A binder for this site on a NUDIX hydrolase from Niveibacterium had to suit two kinds of chemistry at once. Arginines and glutamates lay close together among phenylalanines, prolines and other nonpolar side chains, so covering a greasy patch could also mean burying a charge or meeting one of the same sign.

The target sequence: MTTPDPAALPARPAARLIVLDASDRVLLFRFCHSTGPLAGSNFWATPGGALMPGESWRDAAARELREETGLAGLAIGPELGERSFAMPLPDGTWVRAEERFYLVRTTHTEIRHDGWSEAERCIMQEHRWWSADALAAAHNERFPRMLPELLAAAARTR

The starting design, a 67-residue minibinder: MTKKQLEKLYELAFSELEFLIKEGKKLGLSKSEFEKKAYEVAEDYFKGFGISYQIIVDAAVDYYESQ

Backbone model:
């Protein structure tokens, strides 16, 4: 089976957020196996998700920020980076994933997960504000591969 | 697991596999060497959720060979 050419695939755009607090800690959400034989490896993800039909990139970023963090009234800042790659979705269809990352700065660090069910708590449970030192010291954590590049870009926009 | 969560898991896994493809080509990994590593990655992301990952590994290997 041959992976399709990304340029020929339907686009699936997604807006992602690099959310920094006043101390330049980045907000990530843990996505992990909280029990079972694979417990111990943690995957961390930025907030964000796919655009809805007709939605602009920045409107999607604002919507995802509110939905996933409860933070409201914050400006969506500059685009820090983007990437594109081919991937299958769970239903077996192939898409061109298109991701754009936007900076958001906040002084409010209280995060709300108002719409999360008990089942969602089993899989995606907590957030954490990660300092640069903590990111560098982590051993059994998996962070987004573009994160160092995106944080460096954010530092240049201060 | 919700549909949104499953899609996020797929995004995380494929982001890691894309990185592995680039790293593997840089290191000159054979098809079999790459495939072994791709299985390790996919297992790490999916086995704990009871999700079959053979199709995901096959796709990564196909892409690796096409580069």
């Amino acid at each position: 089976m041959t992976t399709p050419d990304p340029a020929a695939l339907p686009a699936r755009p997604a807006a992602r957020l690099i959310v920094l607090d006043a101390s330049d800690r980045v907000l990530l959400f843990r996505f992990c196996h909280s029990t079972g034989p694979l417990a111990g490896s943690n995957f961390w993800a930025t907030p964000g998700g796919a655009l809805m039909p007709g939605e602009s990139w920045r409107d999607a970023a604002a919507r995802e920020l509110r939905e996933e963090t409860g933070l409201a009234g914050l400006a969506i800042g500059p685009e820090l980076g983007e990437r594109s790659f081919a991937m299958p979705l769970p239903d077996g269809t192939w898409v061109r994933a298109e991701e754009r990352f936007y900076l958001v700065r906040t002084t409010h660090t209280e995060i709300r997960h108002d719409g999360w069910s008990e089942a969602e708590r089993c899989i995606m449970q907590e957030h954490r504000w990660w300092s640069a030192d903590a990111l560098a010291a982590a051993h059994n954590e998996r962070f987004p591969r573009m994160l160092p590049e995106l944080l460096a870009a954010a530092a240049r926009t201060r | 697991m919700t549909k949104k969560q499953l899609e996020k898991l797929y995004e995380l896994a494929f982001s890691e596999l894309e990185f592995l493809i680039k790293e593997g080509k840089k290191l000159g990994l054979s098809k079999s060497e790459f495939e072994k590593k791709a299985y390790e990655v996919a297992e790490d992301y999916f086995k704990g959720f009871g999700i079959s990952y053979q199709i995901i590994v096959d796709a990564a290997v196909d892409y690796y060979e096409s580069q």

All structures and binding changes here were computed predictions, and none was measured. Each mutant was made from, and compared with, the best design up to that point, called the parent sequence.

The first mutant, Thr2 to Ser with Asp44 to Glu, was evaluated for binding, and the predicted effect was neutral. The binder's Thr2 had rested against target Glu120, whereas serine only grazed target Ala119. Glu44 preserved the salt bridge to target Arg142, with less packing. Neither mutation was kept.

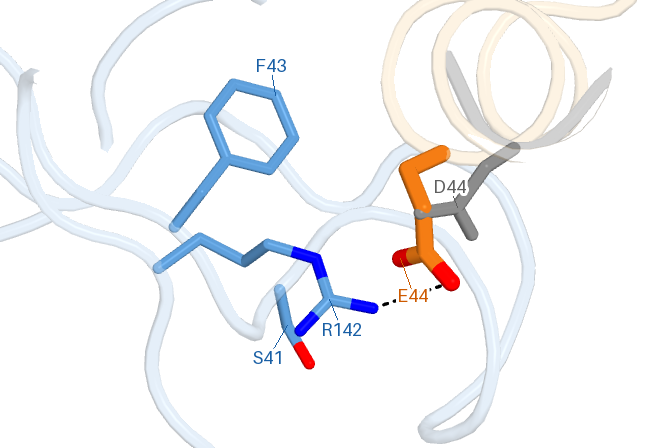
Asp44 to Glu near target Ser41, Phe43 and Arg142, with the old side chain gray, the new one orange and target residues blue. Each close-up shows one of several predicted models, with close polar atoms joined by dashes; some don't hold up in repeat predictions, and the text doesn't count them.

Owing to Leu12 to Pro, the modelled complex weakened greatly. The leucine had only brushed target Phe43, Trp44 and Ala45, and the mutant could not be placed reliably. Proline lacks the backbone NH needed within a helix, so it probably disrupted the binder's first helix, which carried most of the interface.

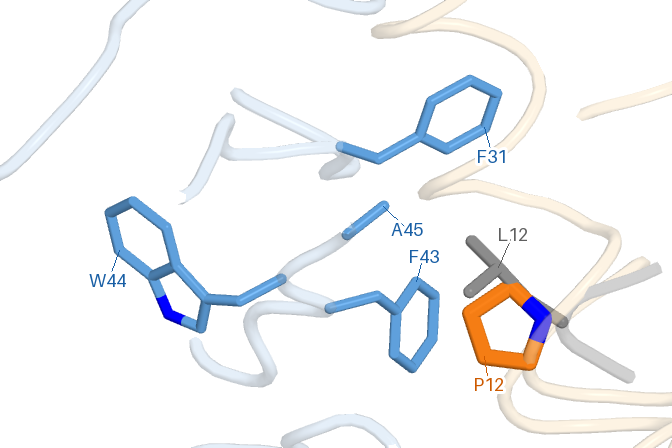
Leu12 to Pro, laid onto the earlier design's pose, beside target Phe31, Phe43, Trp44 and Ala45.

With Gln5 to Val introduced, the predicted affinity held steady. The glutamine had touched target Phe31, Glu120 and Ile123. The shorter valine reached only Ile123, while binder Lys8 picked up Phe31. The amide was apparently dispensable, but valine offered no advantage.

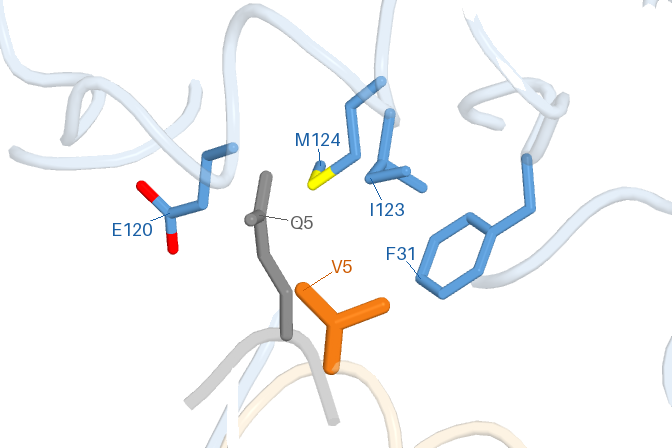
Gln5 to Val among target Phe31, Glu120, Ile123 and Met124.

According to the prediction, Glu18 to Gln with Lys47 to Phe made the binder no better or worse at holding the target. Position 18 still lay against target Phe85 and position 47 against target Leu38, while binder Tyr63 gained contact with target Ala86. Both mutations removed a charge without changing partners, and neither was retained.

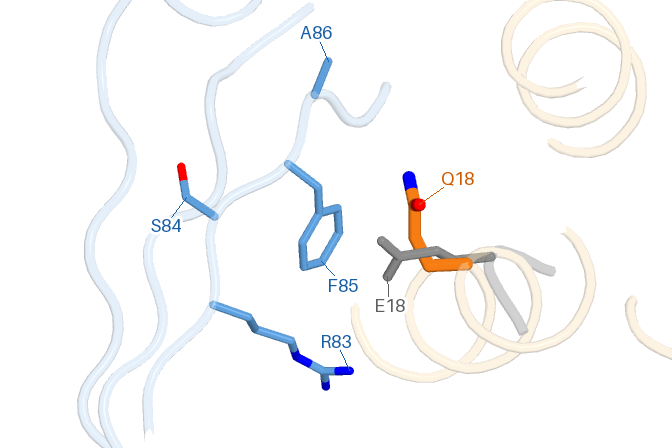
Glu18 to Gln beside target Arg83, Ser84, Phe85 and Ala86.

Tyr45 to His underperformed the parent sequence in the prediction. From the binder's second helix, the tyrosine had packed against target Phe43 and Arg142, and histidine kept only Phe43. Its smaller, more polar ring probably covered this spot less well, and new contacts elsewhere did not compensate.

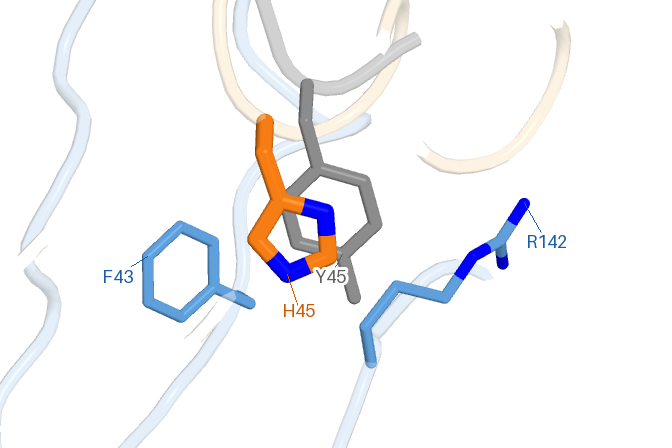
Tyr45 to His next to target Phe43 and Arg142.

For Leu9 to Tyr combined with Tyr63 to Arg, the computed verdict on binding was unfavorable. The binder's Leu9 had sat against target Phe31, and its Tyr63 against target Thr3. No dependable arrangement of the complex emerged, and the loss could not be assigned to either mutation.

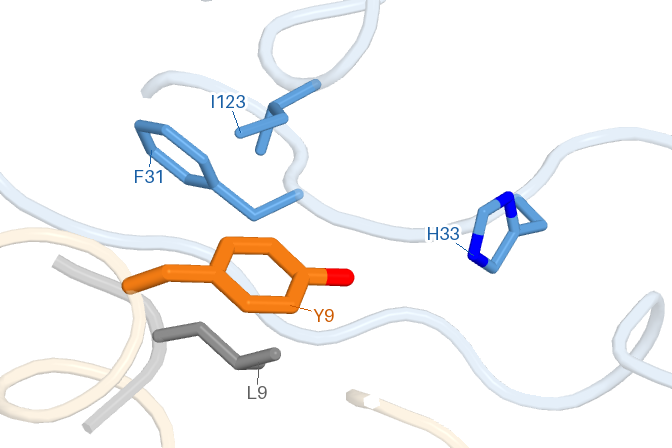
Leu9 to Tyr near target Phe31, His33 and Ile123.

As a result of Tyr45 to Arg, the predicted complex weakened. Arginine still reached target Phe43 and Arg142, but it brought a positive charge close to the target's Arg142 and Arg145. Repulsion plausibly added to the cost of losing the tyrosine ring.

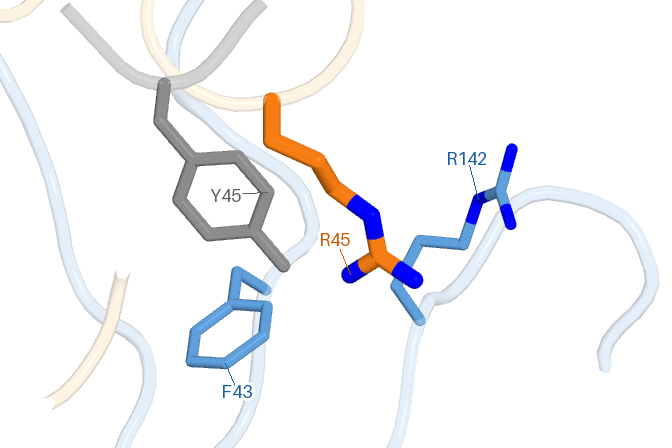
Tyr45 to Arg alongside target Phe43 and Arg142.

When Tyr45 to Asn was introduced, the computed affinity fell. The model gave no trustworthy pose, but a short amide would be a poor replacement for a broad ring against target Phe43 and Arg142. Since asparagine is neutral, charge could not be the whole explanation at this position.

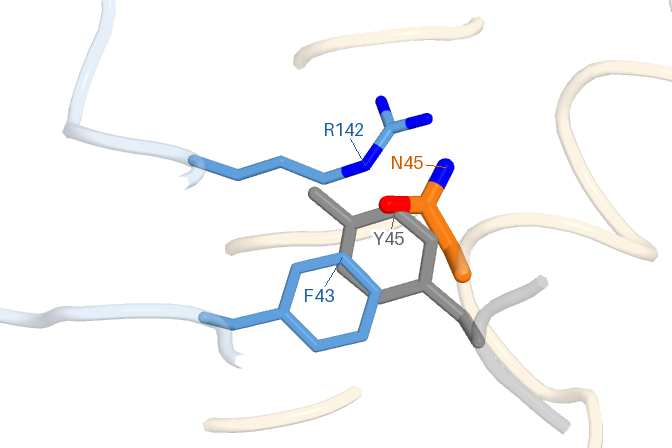
Tyr45 to Asn, with target Phe43 and Arg142.

The prediction had Leu9 to Phe making the binder worse at holding the target. The leucine had contacted target Phe31, and the mutant's placement was uncertain. This single mutation preserved nonpolar character, which suggested that shape mattered in this part of the first helix.

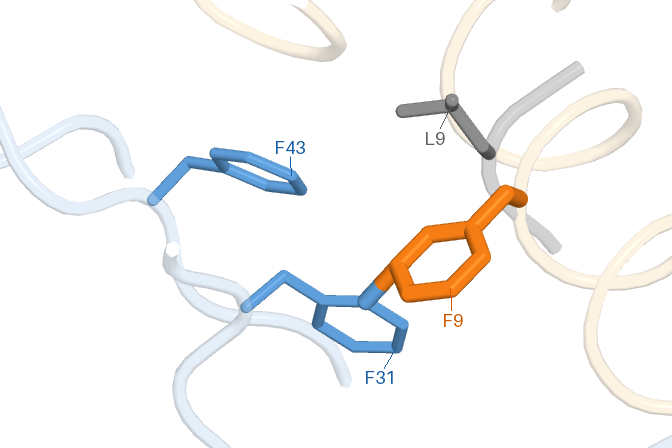
Leu9 to Phe near target Phe31 and Phe43.

Set against the parent sequence, Tyr45 to Gln fell short in predicted binding. Glutamine is longer than asparagine, yet it too left no reliable pose against target Phe43 and Arg142. All four replacements had given up tyrosine's large aromatic face, the likeliest common cause.

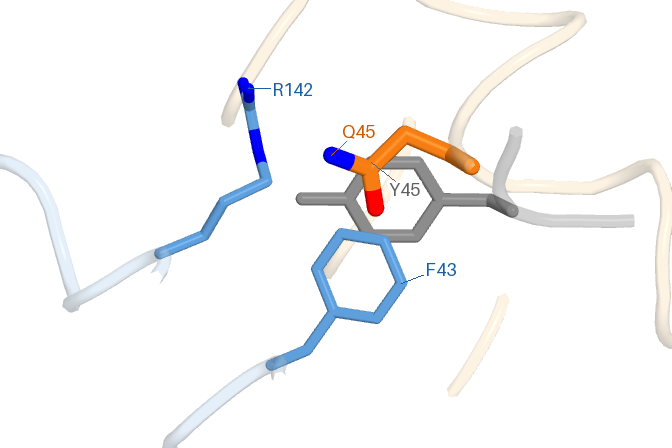
Tyr45 to Gln, with target Phe43 and Arg142.

Glu43 to Trp and Phe49 to Tyr were assessed together, and the predicted effect on binding was unfavorable. The binder's Glu43 had no consistent partner, while its loop residue Phe49 had nestled against target Phe31, Cys32 and His33. A hydroxyl might have been awkward there, but with an unresolved pose, the tryptophan could equally have been responsible.

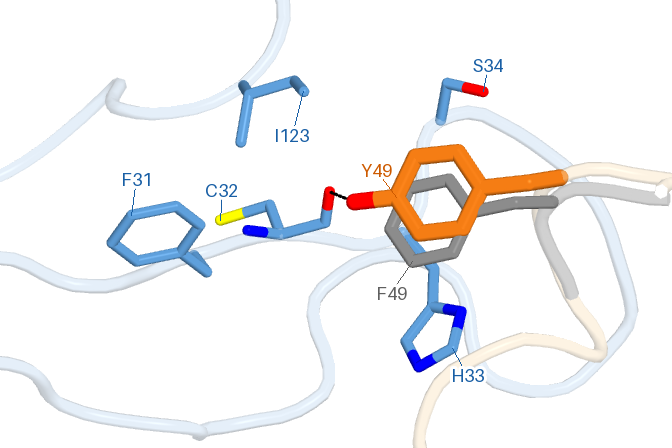
Phe49 to Tyr beside target Phe31, Cys32, His33, Ser34 and Ile123.

Owing to the pair Leu9 to Ala and Ala59 to Tyr, the modelled association weakened. Binder Leu9 had covered target Phe31, while Ala59, in the third helix, had touched target Trp94 and made a backbone hydrogen bond to target Thr3. A gap at the first site or crowding at the second was conceivable, but no convincing pose was available to tell them apart.

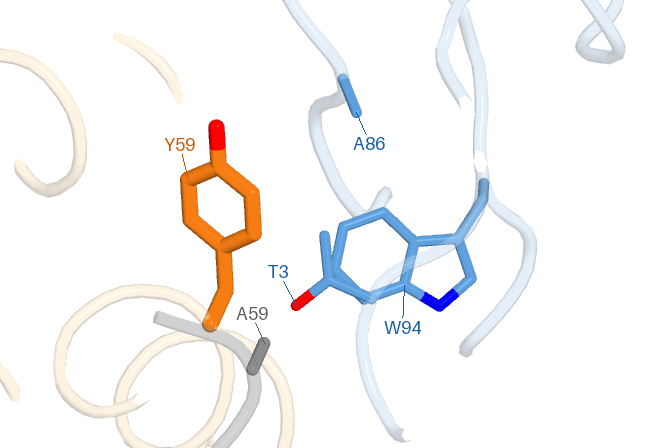
Ala59 to Tyr near target Thr3, Ala86 and Trp94.

With Glu11 to Gln introduced, the predicted affinity rose. The glutamate had formed salt bridges with target Arg12 and Arg16, but also lay near the negative target Glu99. Glutamine gave up those bridges, kept its packing on target Met87 and added target Ala97. Nearby, binder Ser15 gained a hydrogen bond to Glu99, and binder Glu16 gained contacts with target Pro144 and the backbone of Arg145. Relieving repulsion and burying less charge probably outweighed the lost ion pairs. This mutant became the parent sequence.

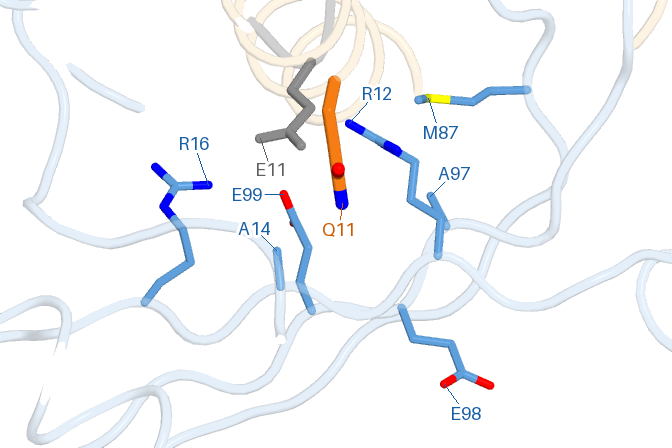
Glu11 to Gln among target Arg12, Arg16, Met87, Ala97 and Glu99.

According to the model, Gln5 to Leu made the binder better at holding the target. In the new parent sequence, Gln5 had touched target Ala119 and Ile123 and hydrogen-bonded to the Ala119 backbone. Leucine lost that bond but packed against both residues and target Glu120, while binder Met1 and Leu9 also reached Ile123. It seemed to supply nonpolar surface with a reach that valine, tested on the earlier parent, had lacked. The mutation was carried forward.

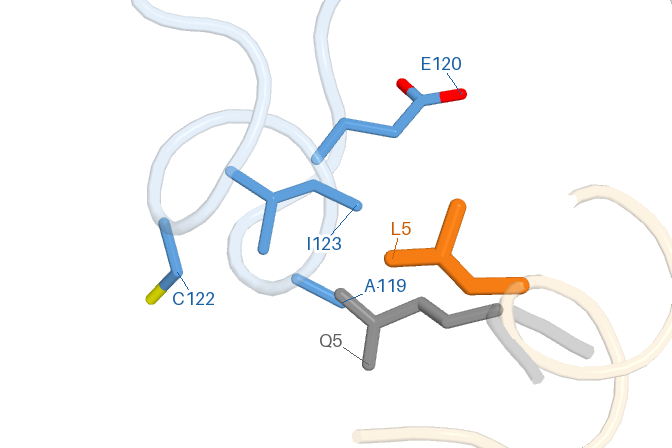
Gln5 to Leu against target Ala119, Glu120, Cys122 and Ile123.

Glu40 to Phe trailed the parent sequence in computed binding. This second-helix glutamate had no stable target contact, and phenylalanine merely skimmed target Arg142. The contacts did not explain the decline.

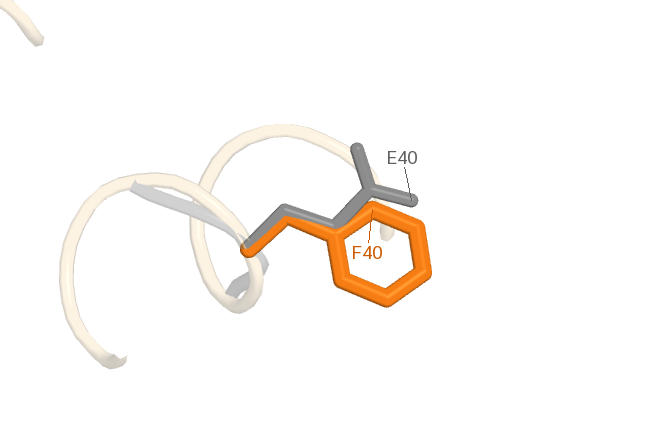
Glu40 to Phe, with no target residue close enough to be drawn.

Phe19 to Tyr with Ile56 to Leu was evaluated next, and the predicted effect on binding was favorable. The phenylalanine had packed against target Arg145, Met146 and Glu149. Tyrosine kept the first two, added target Arg83 and hydrogen-bonded to Glu149, a natural partner for a hydroxyl. Leu56 settled onto target Pro88, which isoleucine had hardly reached. Salt bridges also appeared from binder Lys8 to target Glu120 and from binder Glu23 to target Arg145. Either mutation could have driven the gain, and both joined the parent sequence.

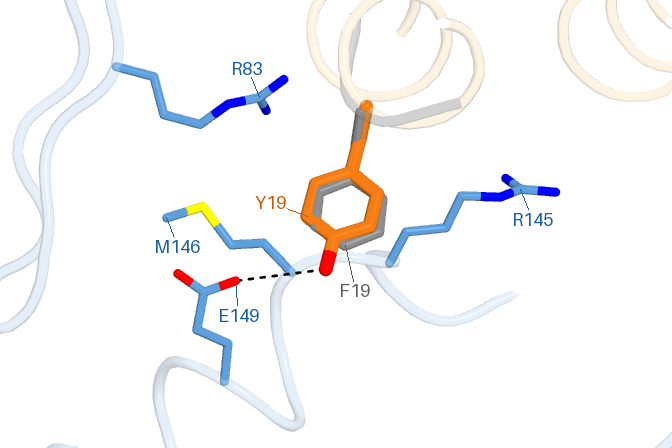
Phe19 to Tyr among target Arg83, Arg145, Met146 and Glu149.

Because of Glu7 to Asp together with Leu9 to Phe, the predicted complex weakened sharply. Asp7 kept the salt bridge to target Arg12 but lost glutamate's packing on target Leu89 and Pro90. Phe9 added target Phe43 to leucine's partners, Phe31 and Ile123. Meanwhile, binder Leu6, Lys8 and Gln11 lost interactions with target Pro90, Glu120 and Arg12, respectively, suggesting that the helix had shifted. Phe9 had already been unfavorable alone on an earlier parent, but its share here was unknown.

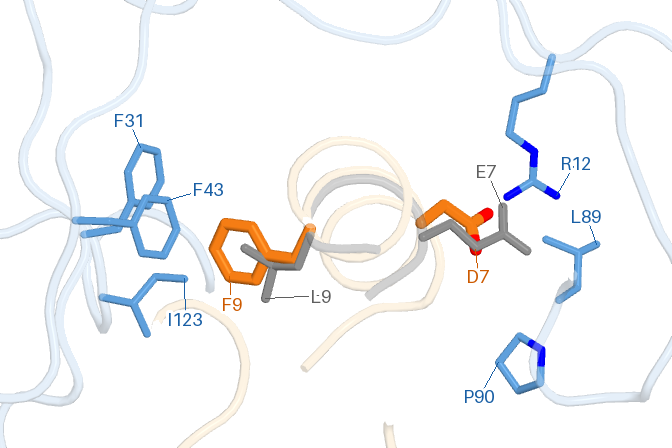
Leu9 to Phe and Glu7 to Asp, with target Arg12, Phe31, Phe43, Leu89, Pro90 and Ile123.

With Asp44 to Glu introduced alone, the computed affinity stayed about level. Glutamate still touched target Arg142 and hydrogen-bonded through its backbone to target Asn42, but lost the salt bridge to Arg142. Binder Leu9 and Leu12 gained packing on target Phe43, while binder Lys47 lost hydrogen bonds to target Ser41. These changes may have balanced out, and Asp44 stayed.

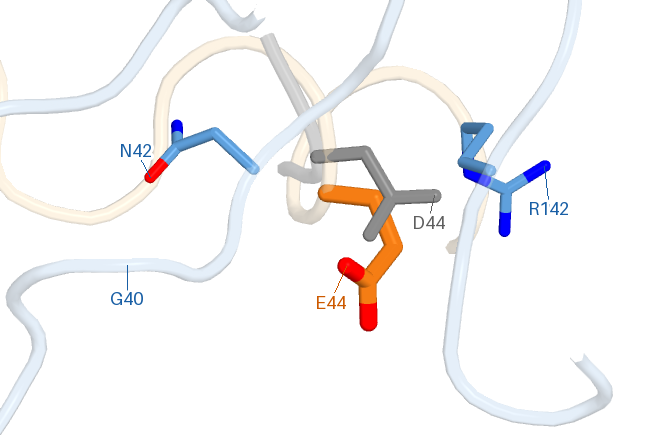
Asp44 to Glu beside target Gly40, Asn42 and Arg142.

By the model's estimate, Tyr10 to Arg left the binder worse at holding the target. Tyrosine had covered target Leu89 and Pro90, whereas arginine reached only Pro90. Binder Leu6 and Glu7 also lost their packing on that loop. A flexible, charged side chain probably suited this nonpolar surface less well than a ring.

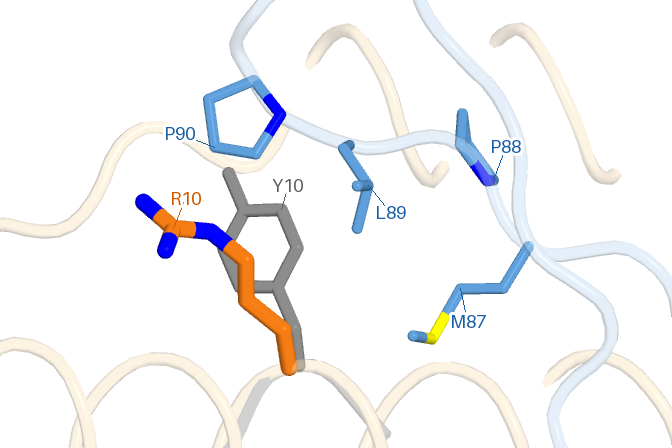
Tyr10 to Arg along target Met87, Pro88, Leu89 and Pro90.

The best design overall carried Gln5 to Leu, Glu11 to Gln, Phe19 to Tyr and Ile56 to Leu. Its predicted binding was far better than that of the starting design, and its interface was modelled with confidence.

The final sequence: MTKKLLEKLYQLAFSELEYLIKEGKKLGLSKSEFEKKAYEVAEDYFKGFGISYQILVDAAVDYYESQ

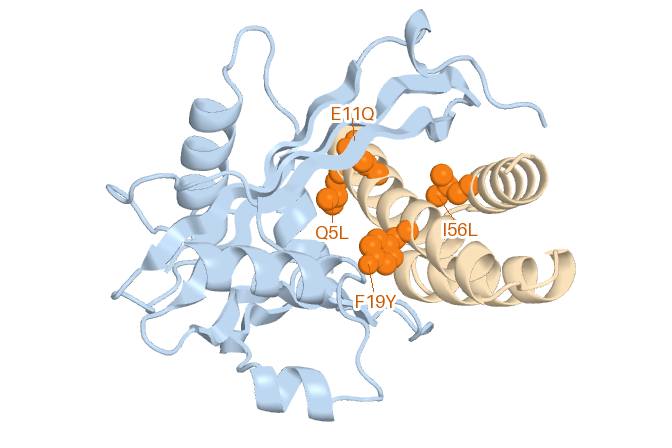
The whole final complex, with the target pale blue, the binder pale orange and side chains that differ from the start as orange spheres.

For this target, the predictions favored an intact first helix carrying most of the interface. It did best with leucine at binder positions 5 and 9 against the target's Ile123 and Phe31 region, tyrosine at 10 over target Leu89 and Pro90, and neutral glutamine at 11 among the target's mixed charges. Binder Glu7, Lys8, Glu16, Glu18 and Glu23 supplied salt bridges, and Phe14 covered target Phe85 and Met87, though these roles were not tested individually.

Elsewhere, the predictions favored keeping binder Tyr45 against target Phe43. Tyr19, bonded to target Glu149, and Leu56, on target Pro88, were supported as a pair. The changes to avoid were proline at binder position 12, an aromatic ring at 9, smaller polar or positive replacements at 45, arginine at 10 and phenylalanine at 40. At position 11, the predictions also argued against a negative charge beside target Glu99, even one that formed salt bridges with the neighboring arginines.